# Antibody substitutions against a DUF3618 domain-containing protein

The target is a DUF3618 domain-containing protein from a Nocardioidaceae bacterium.

Target sequence: MTDSVEAELRAQLRESSRKVREVVDSAKAAHQPGGLRSALREAVQRRETAQHQLDRHLRSHRATPRMGG

Starting Fv, numbered sequentially along each chain: VH: QVQLQQPGAELVKPGASVKLSCKASGYTFTNYYINWVKQRPGQGLEWIGNIFPAFDSTHYNEKFKNKATLTVDTSSSTAYMQLSSLTSDDSAVYYCANQLDVPAYWGQGTLVTVSA VL: DIVMTQAAPSVPVTPGESVSISCRSSKSLLNSNGNTYLYWFLQRPGQSPQLLIYRVSNRFSGVPDRFSGSGSGTAFTLRISRVEAEDVGVYYCLQDVNDPFTFGAGTKLELK

Modelled complex:
């Protein structure tokens, strides 16, 4: 069973991961990586924050059953 | 703490291929480009290309697109560069460097020597 | 390709003096986002390049404040005040505003 906090944190992780892919795909298509460096750094930092928050939540709730994956 | 580990040297014959490794530690491997850079003896630095490991997204300097192939193994946090059809012009030190924003951390380089 | 030119192949210096190293680009390194993508590296003998300065004037972590960068558009300068023996090596500028990334040919700092 996934609690509502876990579900929200997983949603934030999915969206931040989508943003990272979007920036990388844009940089490849444009051949102009300099213009996208700040966007990439920001997107990666958001994803790392989301991952950290999810990991902390899951450690705090070890007794809570976890759905696979 | 961030480290990029490369073998010190490779001795190879003309016409052969070589696969150079760059093993990363101390950071989240999939979130940083790995750049590859060539330095011939007594000469400057040339950018070969890069790869974003999470998506296998590659960019090549046109000069090297028929020479180098960039790959990664995310399970071992290792980037690879294969150099094909080696000639004496390929004798050089090859560096890997990570880059999210800035190309801050570099491996120690692998000296490739192409000799009969 | 953006050509990066370091006109001086070497610069002799006495320890304690200050020196400037120049780099020019064939095209502006200013991006529409307001950032200028010019870097400085030092390669000491037998070592890999190490980052000194990014985006013209920002010192990378651990780089002494005697290193400073300046410039805009197509003309850039690295200044080293009070040169020390460990500053010996080859200095490269780099642009990564457009593919392919390109380096200058290098300027060797030598003690007199």
């Amino acid at each position: 069973m996934t609690d509502s906090v876990e579900a929200e944190l997983r949603a934030q992780l999915r969206e931040s991961s989508r943003k990272v892919r979007e920036v990388v795909d844009s940089a490849k298509a444009a051949h102009q990586p300099g213009g996208l460096r700040s966007a990439l750094r920001e997107a990666v930092q958001r994803r790392e924050t989301a991952q950290h928050q999810l990991d902390r939540h899951l450690r705090s709730h070890r007794a809570t059953p976890r759905m696979g994956g | 703490q961030v480290q990029l580990q490369q073998p010190g040297a490779e001795l190879v014959k003309p016409g052969a291929s070589v696969k150079l490794s760059c093993k990363a530690s101390g950071y989240t491997f999939t979130n940083y480009y790995i750049n590859w850079v060539k330095q011939r003896p007594g000469q400057g630095l040339e950018w070969i290309g890069n790869i974003f490991p999470a998506f296998d997204s590659t960019h090549y300097n046109e000069k090297f697109k028929n020479k180098a192939t960039l790959t990664v193994d995310t399970s071992s946090s290792t980037a690879y560069m294969q150099l094909s059809s080696l000639t004496s012009d390929d004798s050089a030190v090859y560096y890997c460097a990570n880059q999210l924003d800035v190309p801050a951390y570099w491996g120690q380089g692998t000296l490739v020597t192409v000799s009969a | 390709d953006i050509v990066m030119t370091q006109a001086a192949p070497s610069v002799p210096v006495t320890p304690g003096e200050s020196v400037s190293i120049s780099c020019r680009s064939s095209k502006s390194l200013l991006n529409s986002n307001g950032n200028t993508y010019l870097y400085w590296f030092l390669q000491r003998p037998g070592q890999s390049p190490q980052l000194l300065i990014y985006r013209v004037s920002n010192r990378f972590s651990g780089v002494p404040d005697r290193f400073s960068g300046s410039g805009s558009g197509t003309a850039f300068t690295l200044r080293i005040s009070r040169v020390e023996a460990e500053d010996v090596g080859v200095y490269y500028c780099l642009q990564d505003v457009n593919d392919p990334f390109t380096f200058g040919a290098g300027t060797k700092l030598e003690l007199k």

All structures and effects described here are computed predictions, and none rests on measurement.

## 1. VH Phe55Met + VL Phe101Leu

VH Phe55, in CDR-H2, lies against target Val20, Arg21 and Val24, while VL Phe101, in CDR-L3, meets target Pro33. Predicted affinity decreases sharply relative to the starting design, which remains the parent.

Neither new residue holds a steady contact, and VL Tyr37 loses its packing against target Arg37. The flat rings probably offer better surfaces, but their contributions cannot be separated here.

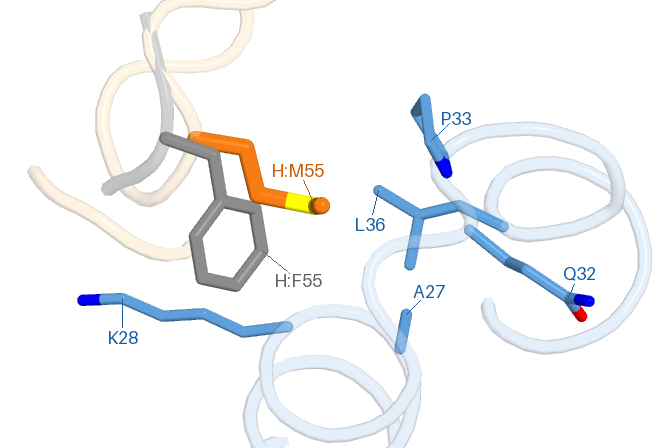
VH Phe55Met, with parent superimposed on variant, near target Lys28, Gln32 and Pro33; in close-ups the old side chain is gray, the new one orange and the target blue. The close-ups each come from a single predicted structure, whose polar contacts are dashed; the text follows the consensus of the predictions, so the two can differ.

## 2. VH Phe55Val

The ring covering target Val20, Arg21 and Val24 gives way to a small, branched side chain. This is predicted to diminish binding, so the parent stays.

VH Val55 still touches target Arg21 and Val24 and adds a backbone hydrogen bond to Arg21, but misses Val20. The bond apparently cannot repay the lost nonpolar coverage.

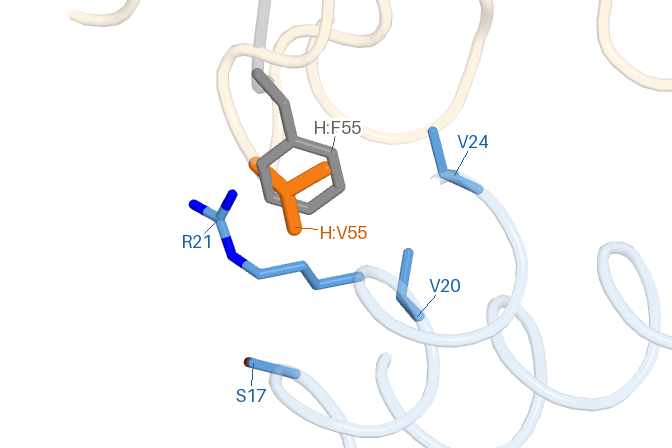
VH Phe55Val beside target Val20, Arg21 and Val24.

## 3. VL Val97Ser

VL Val97, in CDR-L3, only grazes target Gln32, Pro33 and Gly34. Serine brings a predicted gain, and this variant becomes the parent.

VL Ser97 forms a backbone-to-backbone hydrogen bond with target Gly34, although packing fades between VH Phe52 and target Leu40 and between VL Phe101 and target Pro33. Because the bond uses no side-chain atoms, serine probably helps indirectly, by letting the main chains approach.

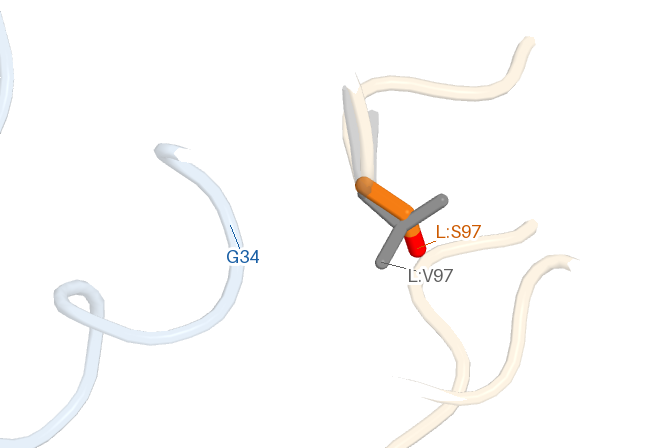
VL Val97Ser beside target Gly34.

## 4. VH Asn31His + VH Ser57Tyr

VH Asn31, in CDR-H1, touches target Val44 and hydrogen-bonds to Glu48; VH Ser57, in CDR-H2, brushes target Val24 and Lys28. The result is a large predicted loss, and the pair is discarded.

The antibody docks differently, with VH His31 against target Val24 and hydrogen-bonded to Asp25, and VH Tyr57 against target Pro33. Either larger side chain could have disturbed the earlier fit.

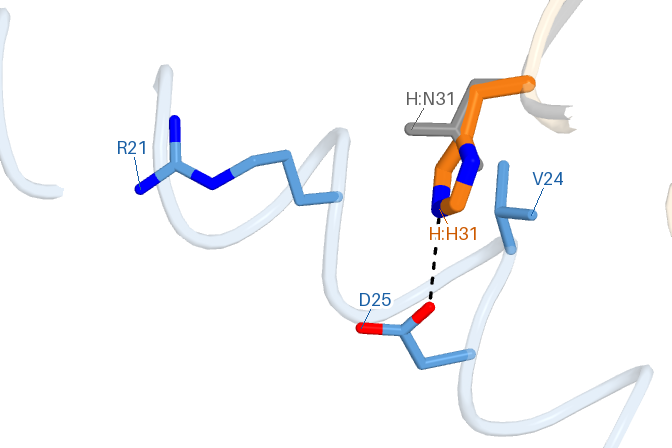
VH Asn31His, with parent superimposed on variant, near target Arg21, Val24 and Asp25.

## 5. VH Ser57Leu

Leucine replaces the serine that skims target Val24 and Lys28. Predicted affinity falls steeply, and serine is retained.

No reliable binding arrangement emerges, so there are no new contacts to interpret. A lightly contacting residue may still have little room to grow, or may help shape its loop.

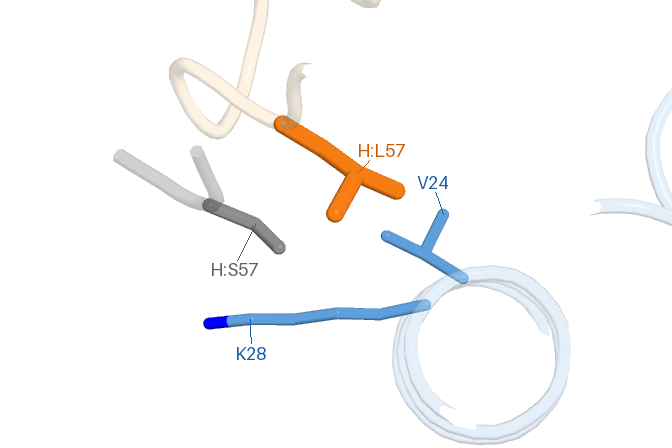
VH Ser57Leu beside target Val24 and Lys28.

## 6. VH Thr30Ala + VH Asn31Tyr

In CDR-H1, VH Thr30 has no lasting target contact, while VH Asn31 meets target Val44 and Glu48. Together the substitutions are predicted to boost binding, and both enter the parent.

VH Ala30 also stays clear of the target, whereas VH Tyr31 rests against target Val20 and Arg47. A ring suits both valine and the long arginine side chain, but this pair alone cannot assign the credit.

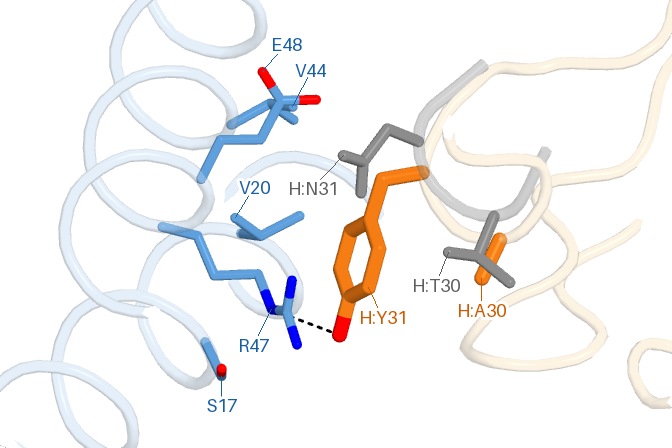
VH Thr30Ala + VH Asn31Tyr near target Val20, Val44, Arg47 and Glu48.

## 7. VH Tyr31Arg

A flexible, positively charged side chain replaces the ring against target Val20 and Arg47. A large predicted loss follows, leaving the parent unchanged.

The antibody relocates, and VH Arg31 forms salt bridges with target Glu8 and Glu15 and a backbone hydrogen bond to Gln12. Losing the ring and placing a positive charge near target Arg47 may both disfavor the former site. New salt bridges need not mean a better interface.

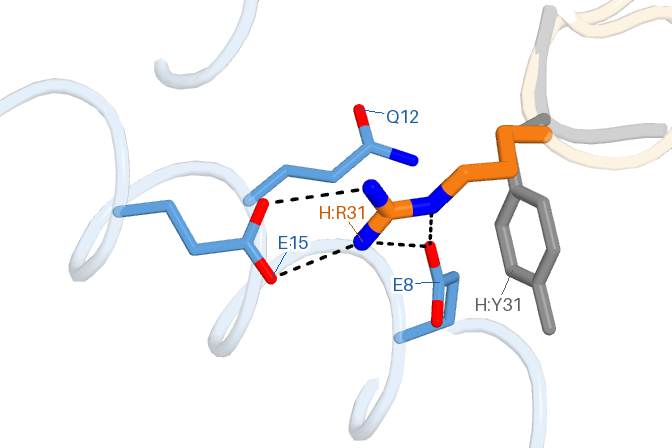
VH Tyr31Arg, with parent superimposed on variant, near target Glu8, Gln12 and Glu15.

## 8. VH Phe55Tyr

This substitution adds a hydroxyl to the ring over target Val20, Arg21 and Val24. Predicted affinity is essentially unchanged, and the parent keeps phenylalanine.

VH Tyr55 preserves these contacts, although VL Asn31 loses its contact with target Gly35. The ring seems to be what matters, with the hydroxyl merely tolerated.

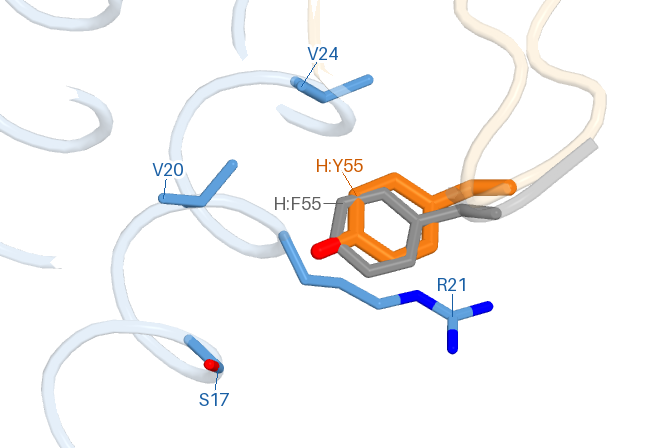
VH Phe55Tyr beside target Val20, Arg21 and Val24.

## 9. VH Phe52Met

VH Phe52, in CDR-H2, sits against target Val20 and Val24. With methionine, predicted affinity decreases, so the substitution is dropped.

VH Met52 reaches only target Val24, and VL Asn31 again parts from target Gly35. A narrow, flexible chain probably spans the valines less well than a ring.

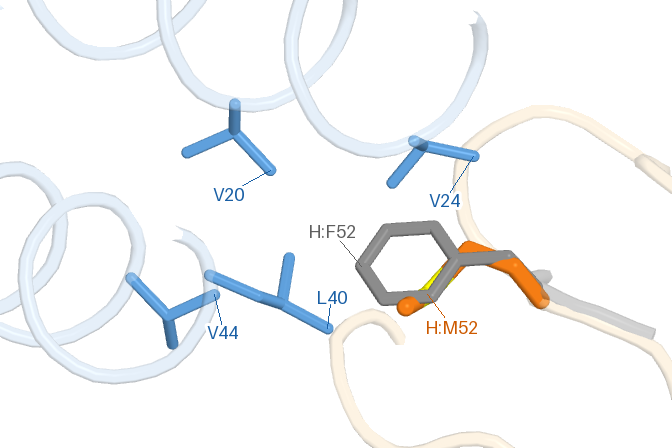
VH Phe52Met near target Val20, Val24, Leu40 and Val44.

## 10. VH Tyr31Asn

The tyrosine against target Val20 and Arg47 reverts to asparagine, while VH Ala30 stays. The reversion is predicted to diminish binding, and tyrosine is kept.

VH Asn31 touches only target Val44, and the contact between VL Asn31 and target Gly35 disappears. This comparison isolates a benefit from tyrosine in variant 6, plausibly through its broader packing surface.

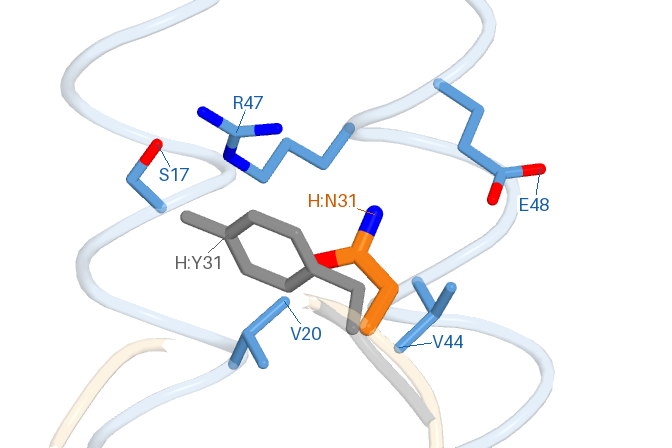
VH Tyr31Asn near target Val20, Val44 and Arg47.

## 11. VH Ser57Thr

Threonine adds a methyl group to the serine at the edge of target Val24 and Lys28. The predicted loss is large, and the parent stands.

The docking changes, leaving VH Thr57 in faint contact with target Pro33. The contacts do not explain this sensitivity, though the leucine and tyrosine variants also fit a preference for a very small residue.

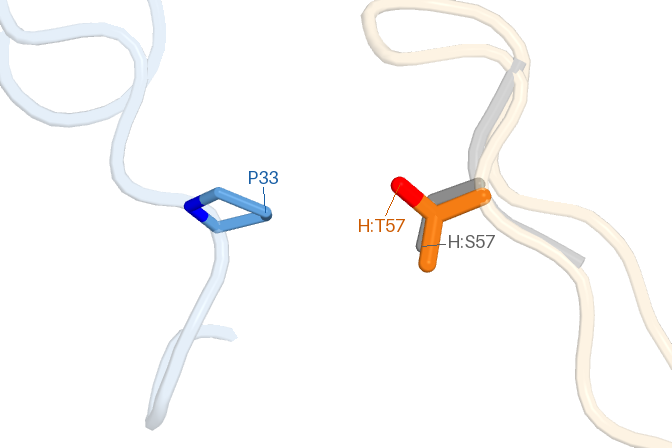
VH Ser57Thr, with parent superimposed on variant, near target Pro33.

## 12. VH Leu100Ile + VL Asn98Tyr

VH Leu100, in CDR-H3, nestles against target Leu40, Arg41 and Val44; VL Asn98, in CDR-L3, hydrogen-bonds to target Gln32. Predicted affinity decreases greatly, and neither substitution is carried forward.

In an altered pose, VH Ile100 keeps target Leu40 and Val44 but loses Arg41, and VL Tyr98 finds no steady partner. The changed branching, the missing hydrogen bond or both could be responsible.

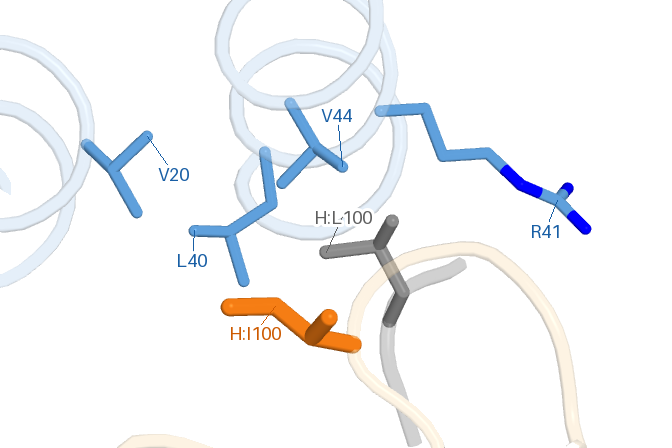
VH Leu100Ile near target Leu40, Arg41 and Val44.

## 13. VH Leu100Tyr

Tyrosine takes the place of the leucine against target Leu40, Arg41 and Val44. It is predicted to diminish binding severely, so leucine remains.

The complex cannot be placed with confidence. Taken with the isoleucine variant, this suggests a site that selects for leucine's shape.

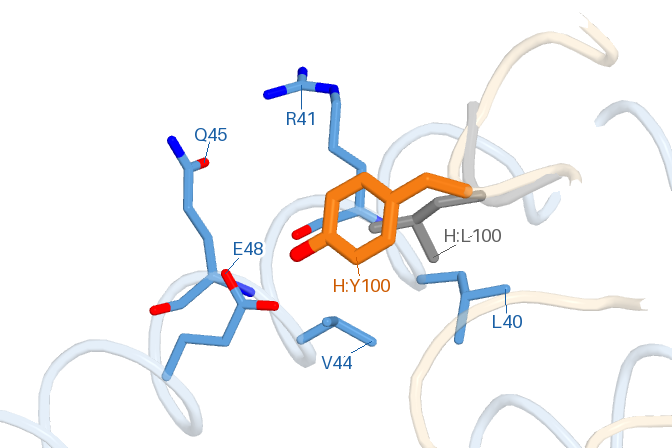
VH Leu100Tyr, with variant superimposed on parent, near target Leu40, Arg41 and Val44.

## 14. VH Phe52Leu + VL Phe101Arg

VH Phe52 covers target Val20 and Val24, while VL Phe101 now only brushes target Pro33 and Arg37. The pair gives a large predicted loss and is set aside.

No dependable pose is found. Leucine may cover the valines poorly, as methionine did, and the new arginine may repel target Arg37, but neither effect is isolated.

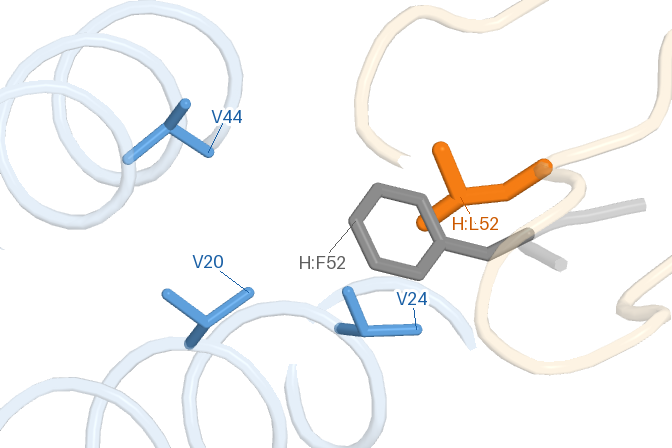
VH Phe52Leu near target Val20, Val24 and Val44.

## 15. VL Tyr37Leu

VL Tyr37, in CDR-L1, lies against target Gly34 and Arg37 and hydrogen-bonds to the Gly34 backbone. Predicted affinity increases, making this variant the new parent.

VL Leu37 keeps the packing but cannot make that bond. Instead, VL Asn31 bonds to the target Gly34 backbone and VL Tyr39 to target Arg37. The smaller side chain probably lets these neighbors move into position.

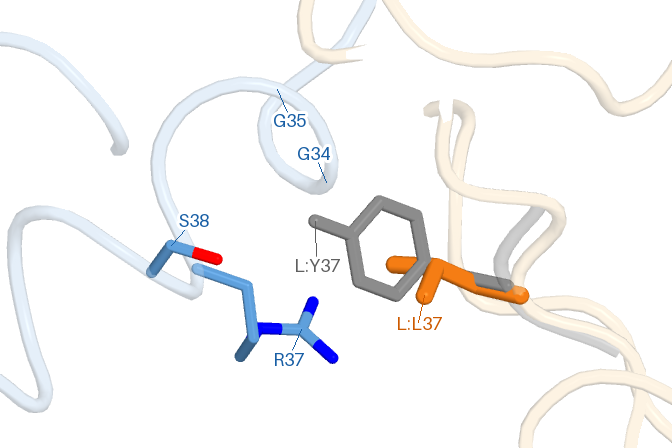
VL Tyr37Leu beside target Gly34, Gly35, Arg37 and Ser38.

## What the predictions favor

Variant 15 is the best design, carrying VH Thr30Ala + VH Asn31Tyr + VL Tyr37Leu + VL Val97Ser. It has a confidently modelled interface and a large predicted gain over the start.

Final sequences: VH: QVQLQQPGAELVKPGASVKLSCKASGYTFAYYYINWVKQRPGQGLEWIGNIFPAFDSTHYNEKFKNKATLTVDTSSSTAYMQLSSLTSDDSAVYYCANQLDVPAYWGQGTLVTVSA VL: DIVMTQAAPSVPVTPGESVSISCRSSKSLLNSNGNTLLYWFLQRPGQSPQLLIYRVSNRFSGVPDRFSGSGSGTAFTLRISRVEAEDVGVYYCLQDSNDPFTFGAGTKLELK

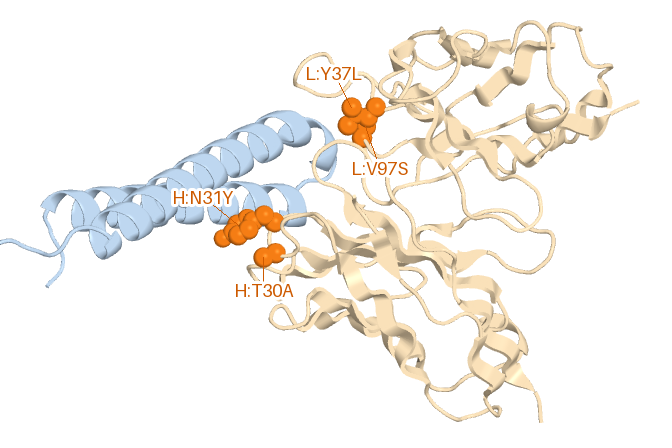
The final complex, with the target pale blue, the binder pale orange and side chains that differ from the start as orange spheres.

The predictions favor aromatic rings over the helical patch around target Val20 and Val24: phenylalanine at VH 52, and phenylalanine or tyrosine at VH 55. Tyrosine at VH 31 spans target Val20, Val44 and Arg47, hydrogen-bonding to the last in the final model. Leucine at VH 100 suits target Leu40, Arg41 and Val44.

Around target Gly34, compact residues are favored, namely serine at VL 97 and leucine at VL 37, alongside hydrogen bonds to the target backbone. Acidic partners meet the target's arginines, with VL Asp96 pairing with Arg37 and VH Asp101 with Arg41, though neither was varied.

The changes to avoid are enlarging VH Ser57, removing the rings at VH 31, 52 or 55, placing arginine at VH 31, and putting a bulky ring at VH 100.